Point mutations in a nanobody against a single-stranded DNA-binding protein

The target was a single-stranded DNA-binding protein from Erysipelotrichaceae: MNQFCLVGKIASLPDLAVSKSGWKSCNVLLEVERPFTNSKGIYESDLINLEVWRGAAETLCAAARLGSWITARGRIQASRPHEREGTSNPCYTLVAEKIEYIH

The starting nanobody, numbered sequentially rather than by an antibody scheme, was: QVQLQESGGGLVQPGGSLRLSCAASGSTFNIIAVGWYRQTPGNQRELVATILNNGKTLYADSLKGRFTISRENAENTVYLQMNSLKPEDTAIYYCKYFKRDGPLRTLNYWGQGTQVTVSS

Predicted complex (target, then binder):
């Protein structure tokens, strides 16, 4: 099984991209709070990129507002490692397949 | 590690302006985004503005046209220009740096906060 589920706040406004063959996509950053505090009692967050395609991308680009809560479900796809400082780091793409808007 | 120092807060009359600064030192590689947040007593920190590593800026809807986030790359400093200040803008303002630390891991760095007070 390859599935993710995230709940978080929109941390970037996506731009709709259109490929030569007409496929629509966008990327959005989601602020996801960790379910635990650090040593100072503060909840920390991760910024997680979501790749979104087709009609879901169009809807997201039209509906996204900074700080709006969404749920996202989809799959994790292994991506080509980025070249940096002479070493490759593992890379993952979260492809959102369903987005639900809260509020 | 990244160390953040906010400055520029203070007391101002309604309609006035302040410019907040957030100077970063230490290891500033892989910064994804920098945000300004504010907090009033008894409430969670509220996101005010964000600047991404590609220079895109985003603002909370309630602040349209009054606040501007900017970055001075040569000095590792992020600014929040606040204009037309209202009593409702009274809060502690925090900057936050997000640093990539792995495929899905982000390091969070907060400044100490700077008080902004808007009163007649």
């Amino acid at each position: 099984m390859n599935q993710f589920c995230l709940v978080g706040k929109i941390a970037s406004l996506p731009d709709l991209a259109v490929s030569k063959s007409g496929w629509k996509s966008c990327n959005v950053l989601l602020e996801v709070e960790r379910p635990f505090t650090n040593s100072k009692g503060i909840y920390e967050s991760d910024l997680i990129n979501l790749e979104v395609w087709r009609g879901a991308a169009e809807t997201l680009c039209a509906a996204a507002r900074l700080g709006s809560w969404i749920t996202a479900r989809g799959r994790i796809q292994a991506s080509r490692p980025h070249e940096r400082e002479g070493t490759s780091n593992p890379c993952y793409t979260l492809v959102a397949e369903k987005i639900e808007y809260i509020h | 590690q990244v160390q953040l120092q906010e400055s520029g807060g203070g007391l101002v009359q309604p309609g006035g302006s302040l410019r907040l600064s957030c100077a970063a030192s230490g290891s500033t590689f892989n910064i994804i985004a920098v945000g300004w947040y504010r907090q009033t007593p008894g409430n969670q920190r509220e996101l005010v503005a964000t600047i991404l590593n590609n220079g895109k800026t985003l603002y909370a809807d309630s602040l349209k046209g009054r606040f501007t986030i900017s970055r001075e790359n040569a000095e590792n400093t992020v600014y929040l220009q606040m204009n037309s200040l209202k009593p409702e803008d009274t809060a502690i303002y925090y900057c936050k740096y997000f640093k990539r630390d792995g495929p899905l891991r982000t390091l969070n760095y907060w400044g100490q906060g700077t008080q902004v007070t808007v009163s007649s």

All structures and outcomes here came from computational prediction, and none was measured in an assay.

The first candidate, N108S in CDR3, was predicted to hurt binding. The binder's N108 had rested against target E44 and S45 and hydrogen-bonded to the S45 backbone. With serine, no reliable complex was predicted, so there were no new contacts to inspect. Serine may be too short to stand in for the amide. The starting design remained the incumbent.

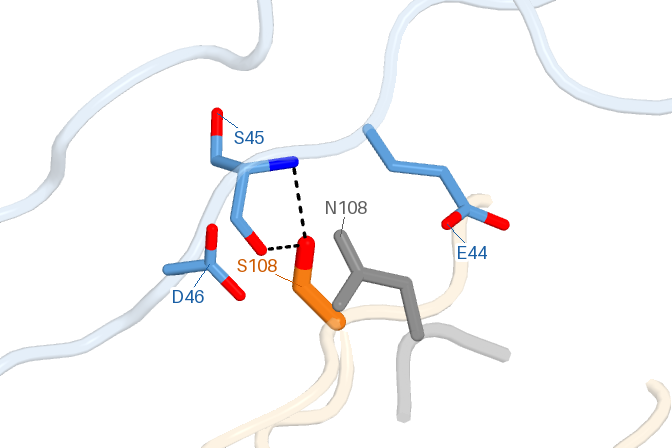
N108S beside target E44, S45 and D46, with the old side chain in gray, the new one in orange and target residues in blue. These views use one predicted model apiece and draw its polar contacts as dashes; the discussion ignores those that don't recur across predictions.

All told, the N108V variant was modelled as binding the target more weakly. Its placement on the target was also uncertain. Valine's side chain cannot donate a hydrogen bond, so losing the link to the backbone of target S45 was a plausible cause.

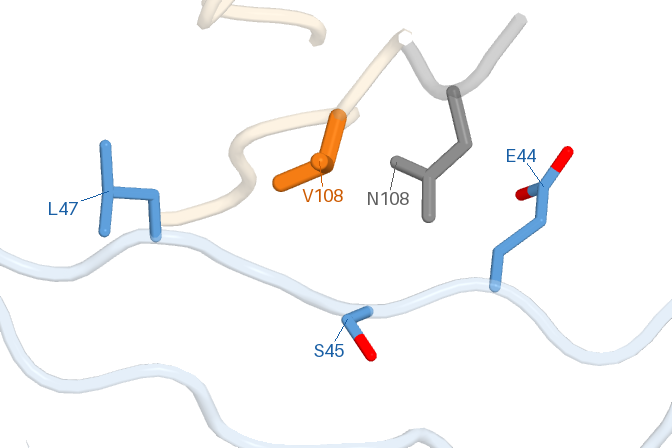
N108V with target E44, S45 and L47.

With T106S, also in CDR3, affinity was estimated to be higher than the incumbent's. Serine did what threonine had done: it made main-chain hydrogen bonds to target R34 and D46, lay against D46 and bonded to the backbone of target L47. Meanwhile, binder F98 gained contact with target E31 and S45. Dropping the methyl group may have let the loop settle better along this target strand. T106S was carried forward.

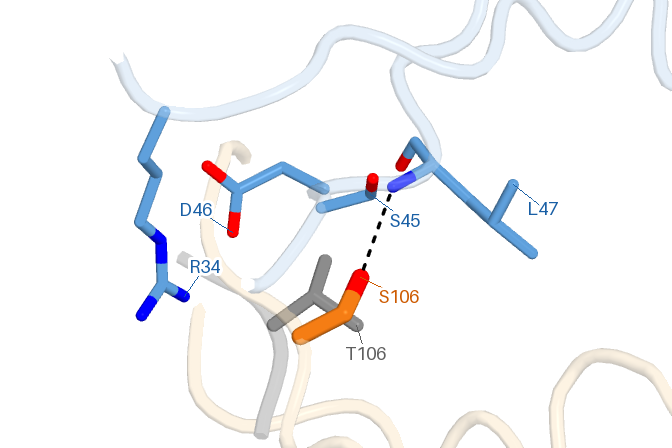
T106S with target R34, S45, D46 and L47.

The S106I mutation was predicted to hurt binding badly. The serine had been hydrogen-bonded to target R34, D46 and L47, whereas the isoleucine variant found no convincing binding mode. A bulky, branched hydrocarbon probably fitted poorly where the two chains ran so close together.

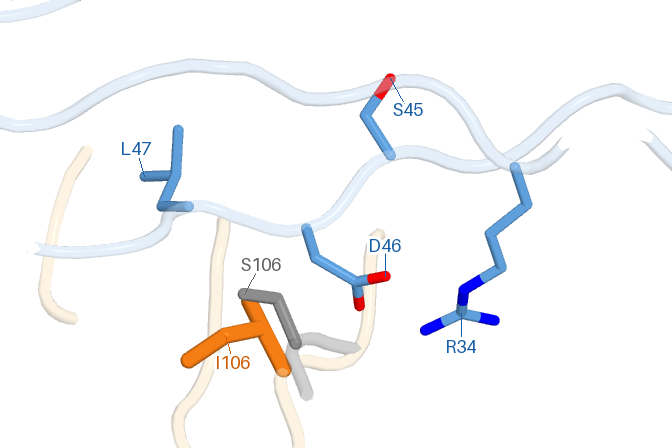
S106I laid onto the earlier design's pose, with target R34, S45, D46 and L47.

The L52W variant, mutated in CDR2, was expected to bind far more weakly. The leucine had sat against target S12, and with tryptophan the nanobody could not be placed with confidence. The large indole may have lacked room, although no dependable structure was available to confirm a clash.

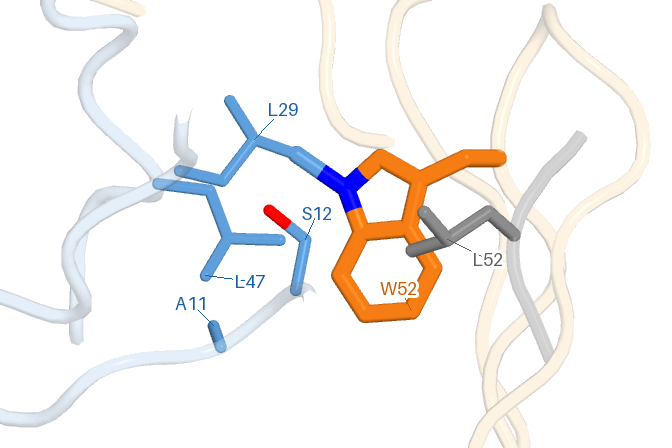
L52W near target A11, S12, L29 and L47.

The N108T variant's affinity was estimated to be far below the incumbent's. No trustworthy complex emerged to show what became of the contacts with target E44 and S45. Threonine can donate a hydrogen bond, which suggested that asparagine's reach and shape mattered as well as its polarity.

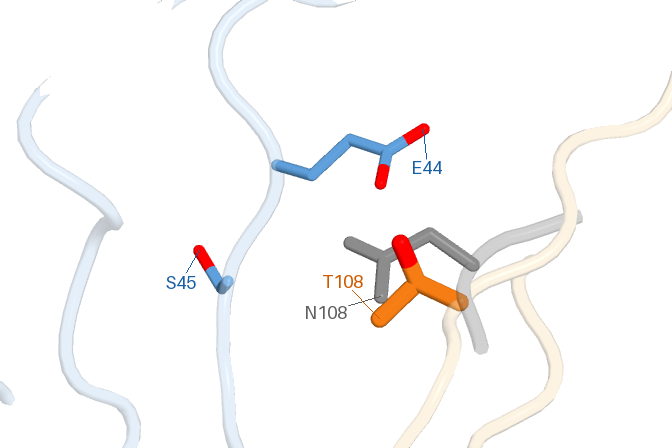
N108T next to target E44 and S45.

The S106N mutation hurt predicted binding. Asparagine kept the same interactions with target R34, D46 and L47. Elsewhere, binder L52 reached target L29 and binder K96 bonded to target S45, while binder F98 lost touch with S45. These shifts did not clearly explain the decline, though the larger side chain may have been harder to accommodate.

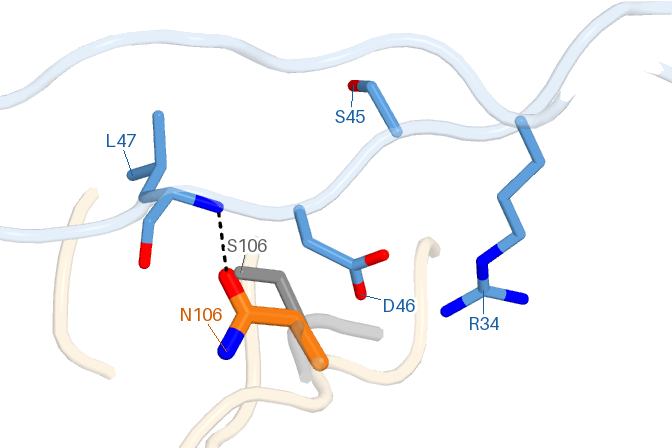
S106N among target R34, S45, D46 and L47.

Overall, the F98W variant was computed to bind the target far more strongly. At this CDR3 position, phenylalanine had lain against target E31, S45 and L47. Tryptophan stayed against E31 and L47 and formed a hydrogen bond with S45. Binder T50 gained a bond to the backbone of target A11, and binder K96 traded its salt bridge with target E31 for a hydrogen bond to S45. A side chain with a polar group may suit this partly polar patch better than a plain hydrocarbon ring. F98W joined T106S in the incumbent.

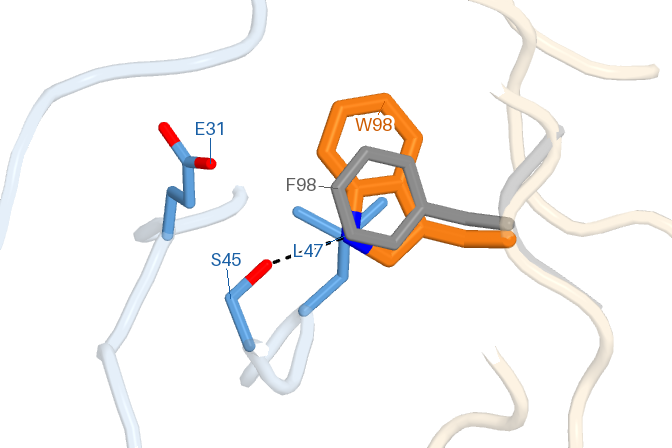
F98W with target E31, S45 and L47.

For V34M in CDR1, estimated affinity was much lower than the incumbent's. Neither valine nor methionine made steady contact with the target. However, binder L47, T50 and L58 lost their contacts with target L66, A11 and S12, respectively, while binder W110 picked up target I42. The effect was presumably indirect, with the longer side chain disturbing the nanobody's own packing and shifting its binding face.

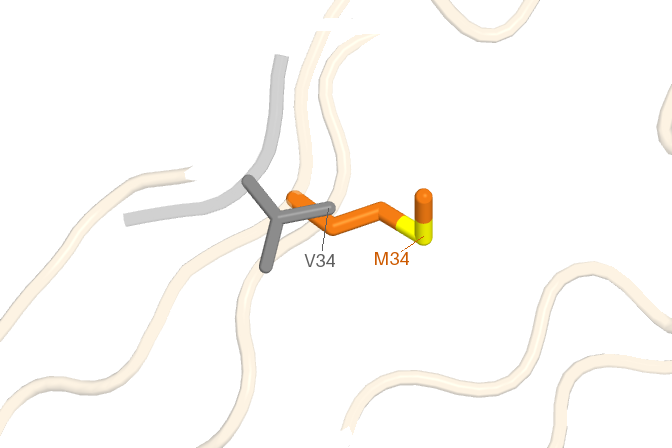
V34M, with no target residue close enough to be drawn.

The K56N mutation in CDR2 was predicted to hurt binding severely. Lysine had lain against target D15 and formed a salt bridge with it, while asparagine offered only a hydrogen bond. The bridge between binder K96 and target E31 returned without making up the difference. Lysine's charge and length both seemed useful opposite this acidic loop residue.

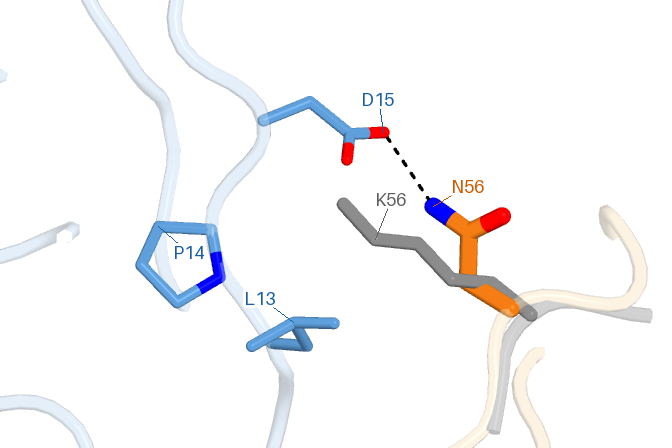
K56N beside target L13, P14 and D15.

The S106T variant, a reversion made with W98 now present, was modelled as binding far more weakly. Threonine kept the hydrogen bonds to target R34, D46 and L47 and added packing against D46. Binder K96 regained its bridge to target E31 and binder W110 met target I42, but binder W98 and L104 came away from target E31 and I48, respectively. As before, the methyl group appeared to act by altering how the rest of CDR3 sat.

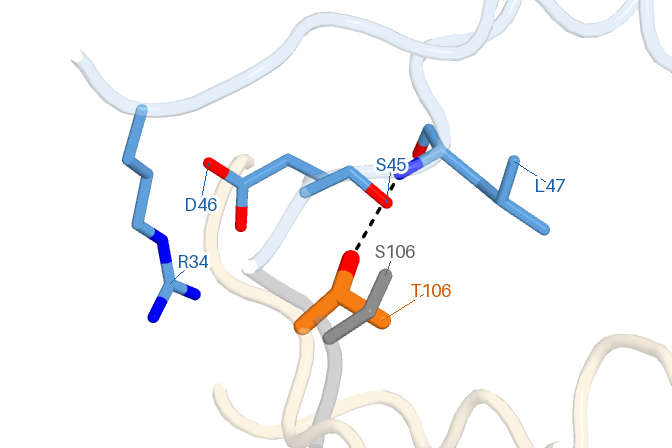
S106T with target R34, S45, D46 and L47.

The affinity of the K96Y variant was estimated to be far lower than that of the incumbent. This CDR3 lysine had been hydrogen-bonded to target S45, close to the acidic E31. The tyrosine variant gave no credible docking, perhaps because a rigid, neutral ring could not replace a flexible, positively charged side chain there.

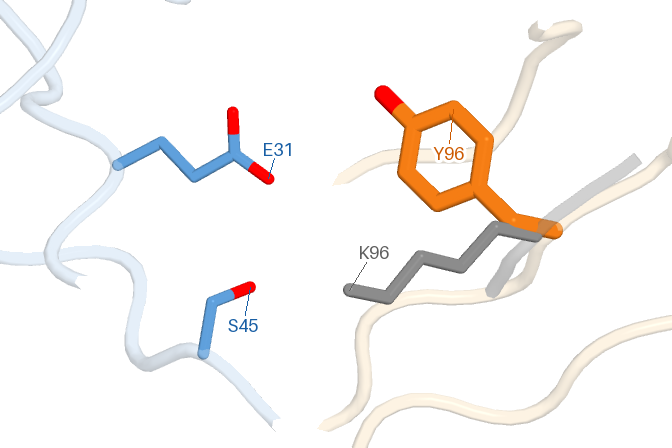
K96Y laid onto the earlier design's pose, with target E31 and S45.

The L58S mutation in CDR2 was predicted to help binding. Leucine had leaned on target S12, L13 and L66. Serine gave up L66 but stayed against S12 and L13, and it hydrogen-bonded to S12 and the L13 backbone. Binder K96 recovered its salt bridge with target E31 and binder N108 added a bond to target S45, although binder L104 left target I48. A small hydroxyl apparently made use of polar groups that leucine could only cover. The incumbent now carried L58S, F98W and T106S.

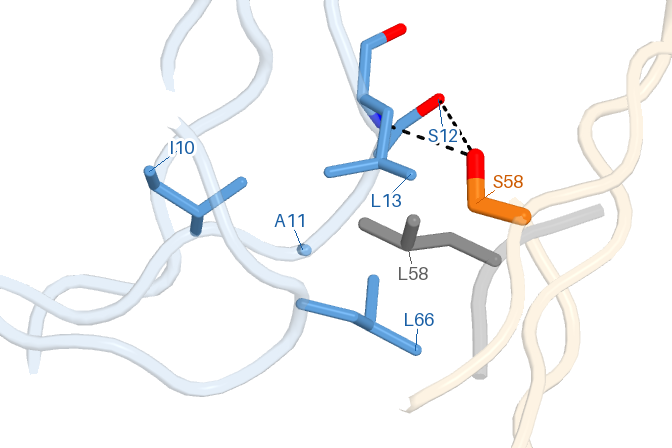
L58S with target I10, A11, S12, L13 and L66.

All told, the S58R variant was expected to bind much more weakly. Arginine kept the contact and backbone bond with target L13 and formed a salt bridge with target D15, but it lost target S12. Binder K56 also lost its bond to the L13 backbone, and binder P103 parted from target Y92. The long side chain may have crowded a spot that K56 already served, so the extra salt bridge brought no net benefit.

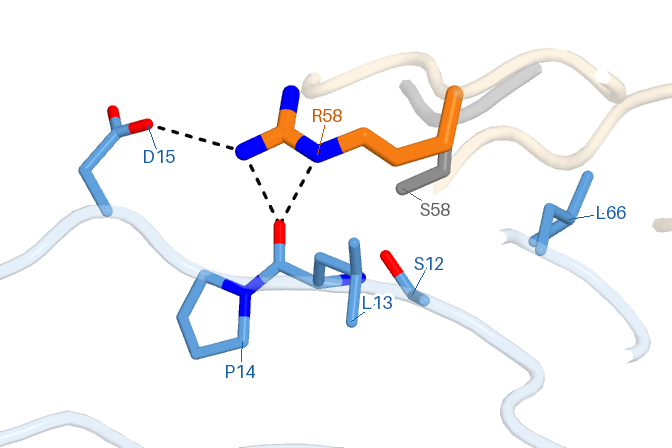
S58R with target S12, L13, P14, D15 and L66.

The L104M variant's affinity was estimated to be close to the incumbent's. This CDR3 leucine had touched target L94. Methionine reached both L94 and target I48, while binder P103 lost target Y92. It looked like an even exchange of hydrophobic contacts, and the leucine was kept.

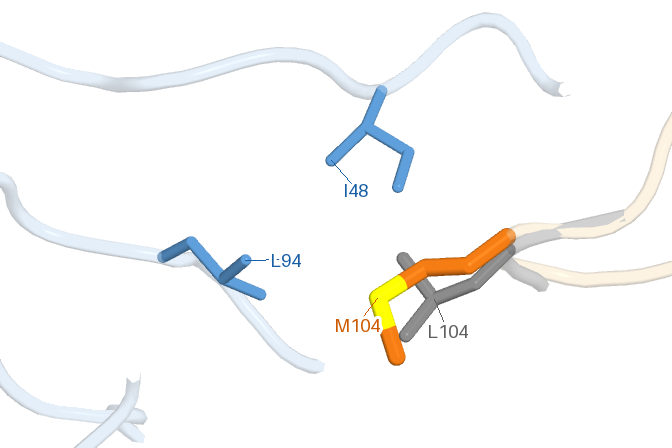
L104M near target I48 and L94.

The S58E mutation greatly hurt computed binding. Glutamate still touched target L13 but lost the bond to its backbone and all interaction with target S12. Those missing hydrogen bonds were a likely cause, and a negative charge in the neighbourhood of target D15 may have added to the cost.

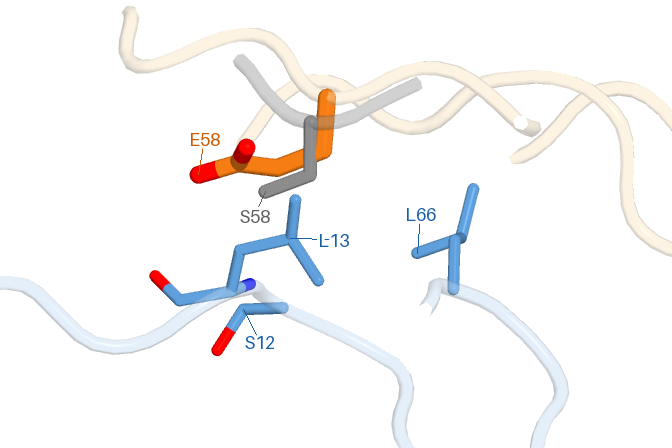
S58E beside target S12, L13 and L66.

On balance, the W98D variant was predicted to bind about as strongly as the incumbent. Aspartate stayed against target L47 but lost tryptophan's contact with target E31 and its bond to S45, and binder N108 also lost a bond to S45. Binder L47 and T50 both gained contact with target A11, which may have compensated. The contacts did not fully explain this tolerance, but it suggested that neither the ring nor its hydrogen bond was indispensable in this background. W98 stayed.

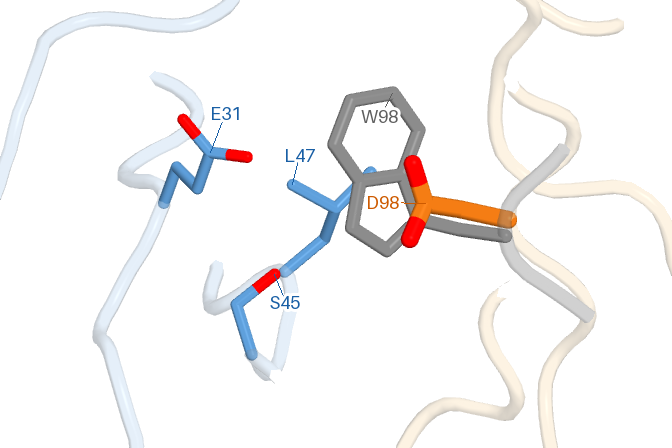
W98D with target E31, S45 and L47.

With N108K, affinity was estimated to fall far below the incumbent's. Asparagine had bonded to both the backbone and the side chain of target S45. Lysine stayed against target E44 but bonded to the backbone of target Y43 instead. Binder K96 and W98 lost their bonds to S45 too, and binder Y37 lost its bond to target E31, while binder S58 gained contact with target L66. Lysine seemed to overshoot and unsettle the surrounding polar network.

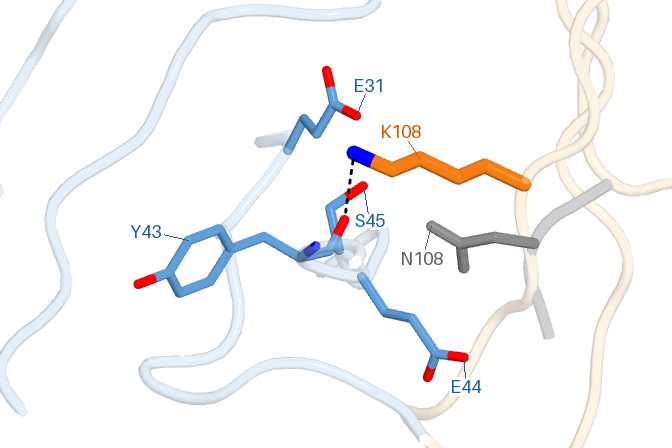
N108K among target E31, Y43, E44 and S45.

The Y59F mutation in CDR2 was neutral for predicted binding. Either ring only grazed target L13 and L66, so the hydroxyl probably contributed little to the interface. Binder L104 regained target I48 without evident benefit, and the incumbent was unchanged.

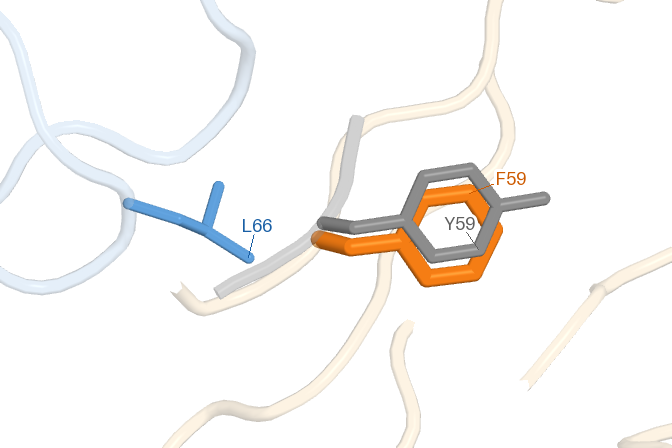
Y59F near target L66.

The best design overall carried L58S, F98W and T106S, had a confidently modelled interface and was predicted to bind far better than the start: QVQLQESGGGLVQPGGSLRLSCAASGSTFNIIAVGWYRQTPGNQRELVATILNNGKTSYADSLKGRFTISRENAENTVYLQMNSLKPEDTAIYYCKYWKRDGPLRSLNYWGQGTQVTVSS

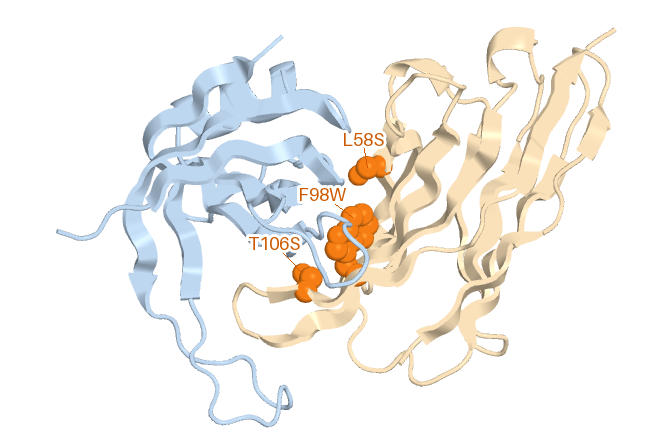
The whole final complex, with the target in pale blue, the binder in pale orange and the side chains that differ from the start as orange spheres.

For this target, the predictions favored a CDR3 hydrogen-bonded closely along target E44 to L47. That meant a small serine at binder position 106, where threonine, asparagine and isoleucine all did worse, and asparagine at 108, where serine, valine, threonine and lysine all fell short. Binder K96 suited target E31 and S45 far better than tyrosine did. At binder position 98, tryptophan was much better than phenylalanine, yet aspartate later roughly matched it, so some polarity may have counted for more than bulk.

On the CDR2 side, facing target A11 to D15, the predictions favored lysine at binder position 56 to pair with D15, serine at 58 to bond with S12 and the L13 backbone, and leucine over tryptophan at 52. Binder positions 59 and 104 accepted conservative swaps. The framework also took part, with binder Y37, L47 and D61 meeting target E31, L66 and R65, respectively, though those positions were never varied.

The things to avoid in the binder, by these predictions, were added bulk at 34, 52, 96 or 106, long charged side chains at 58, loss of the charge at 56 and replacement of N108. A new contact was no guarantee of improvement, especially when neighbouring hydrogen bonds were lost along the way.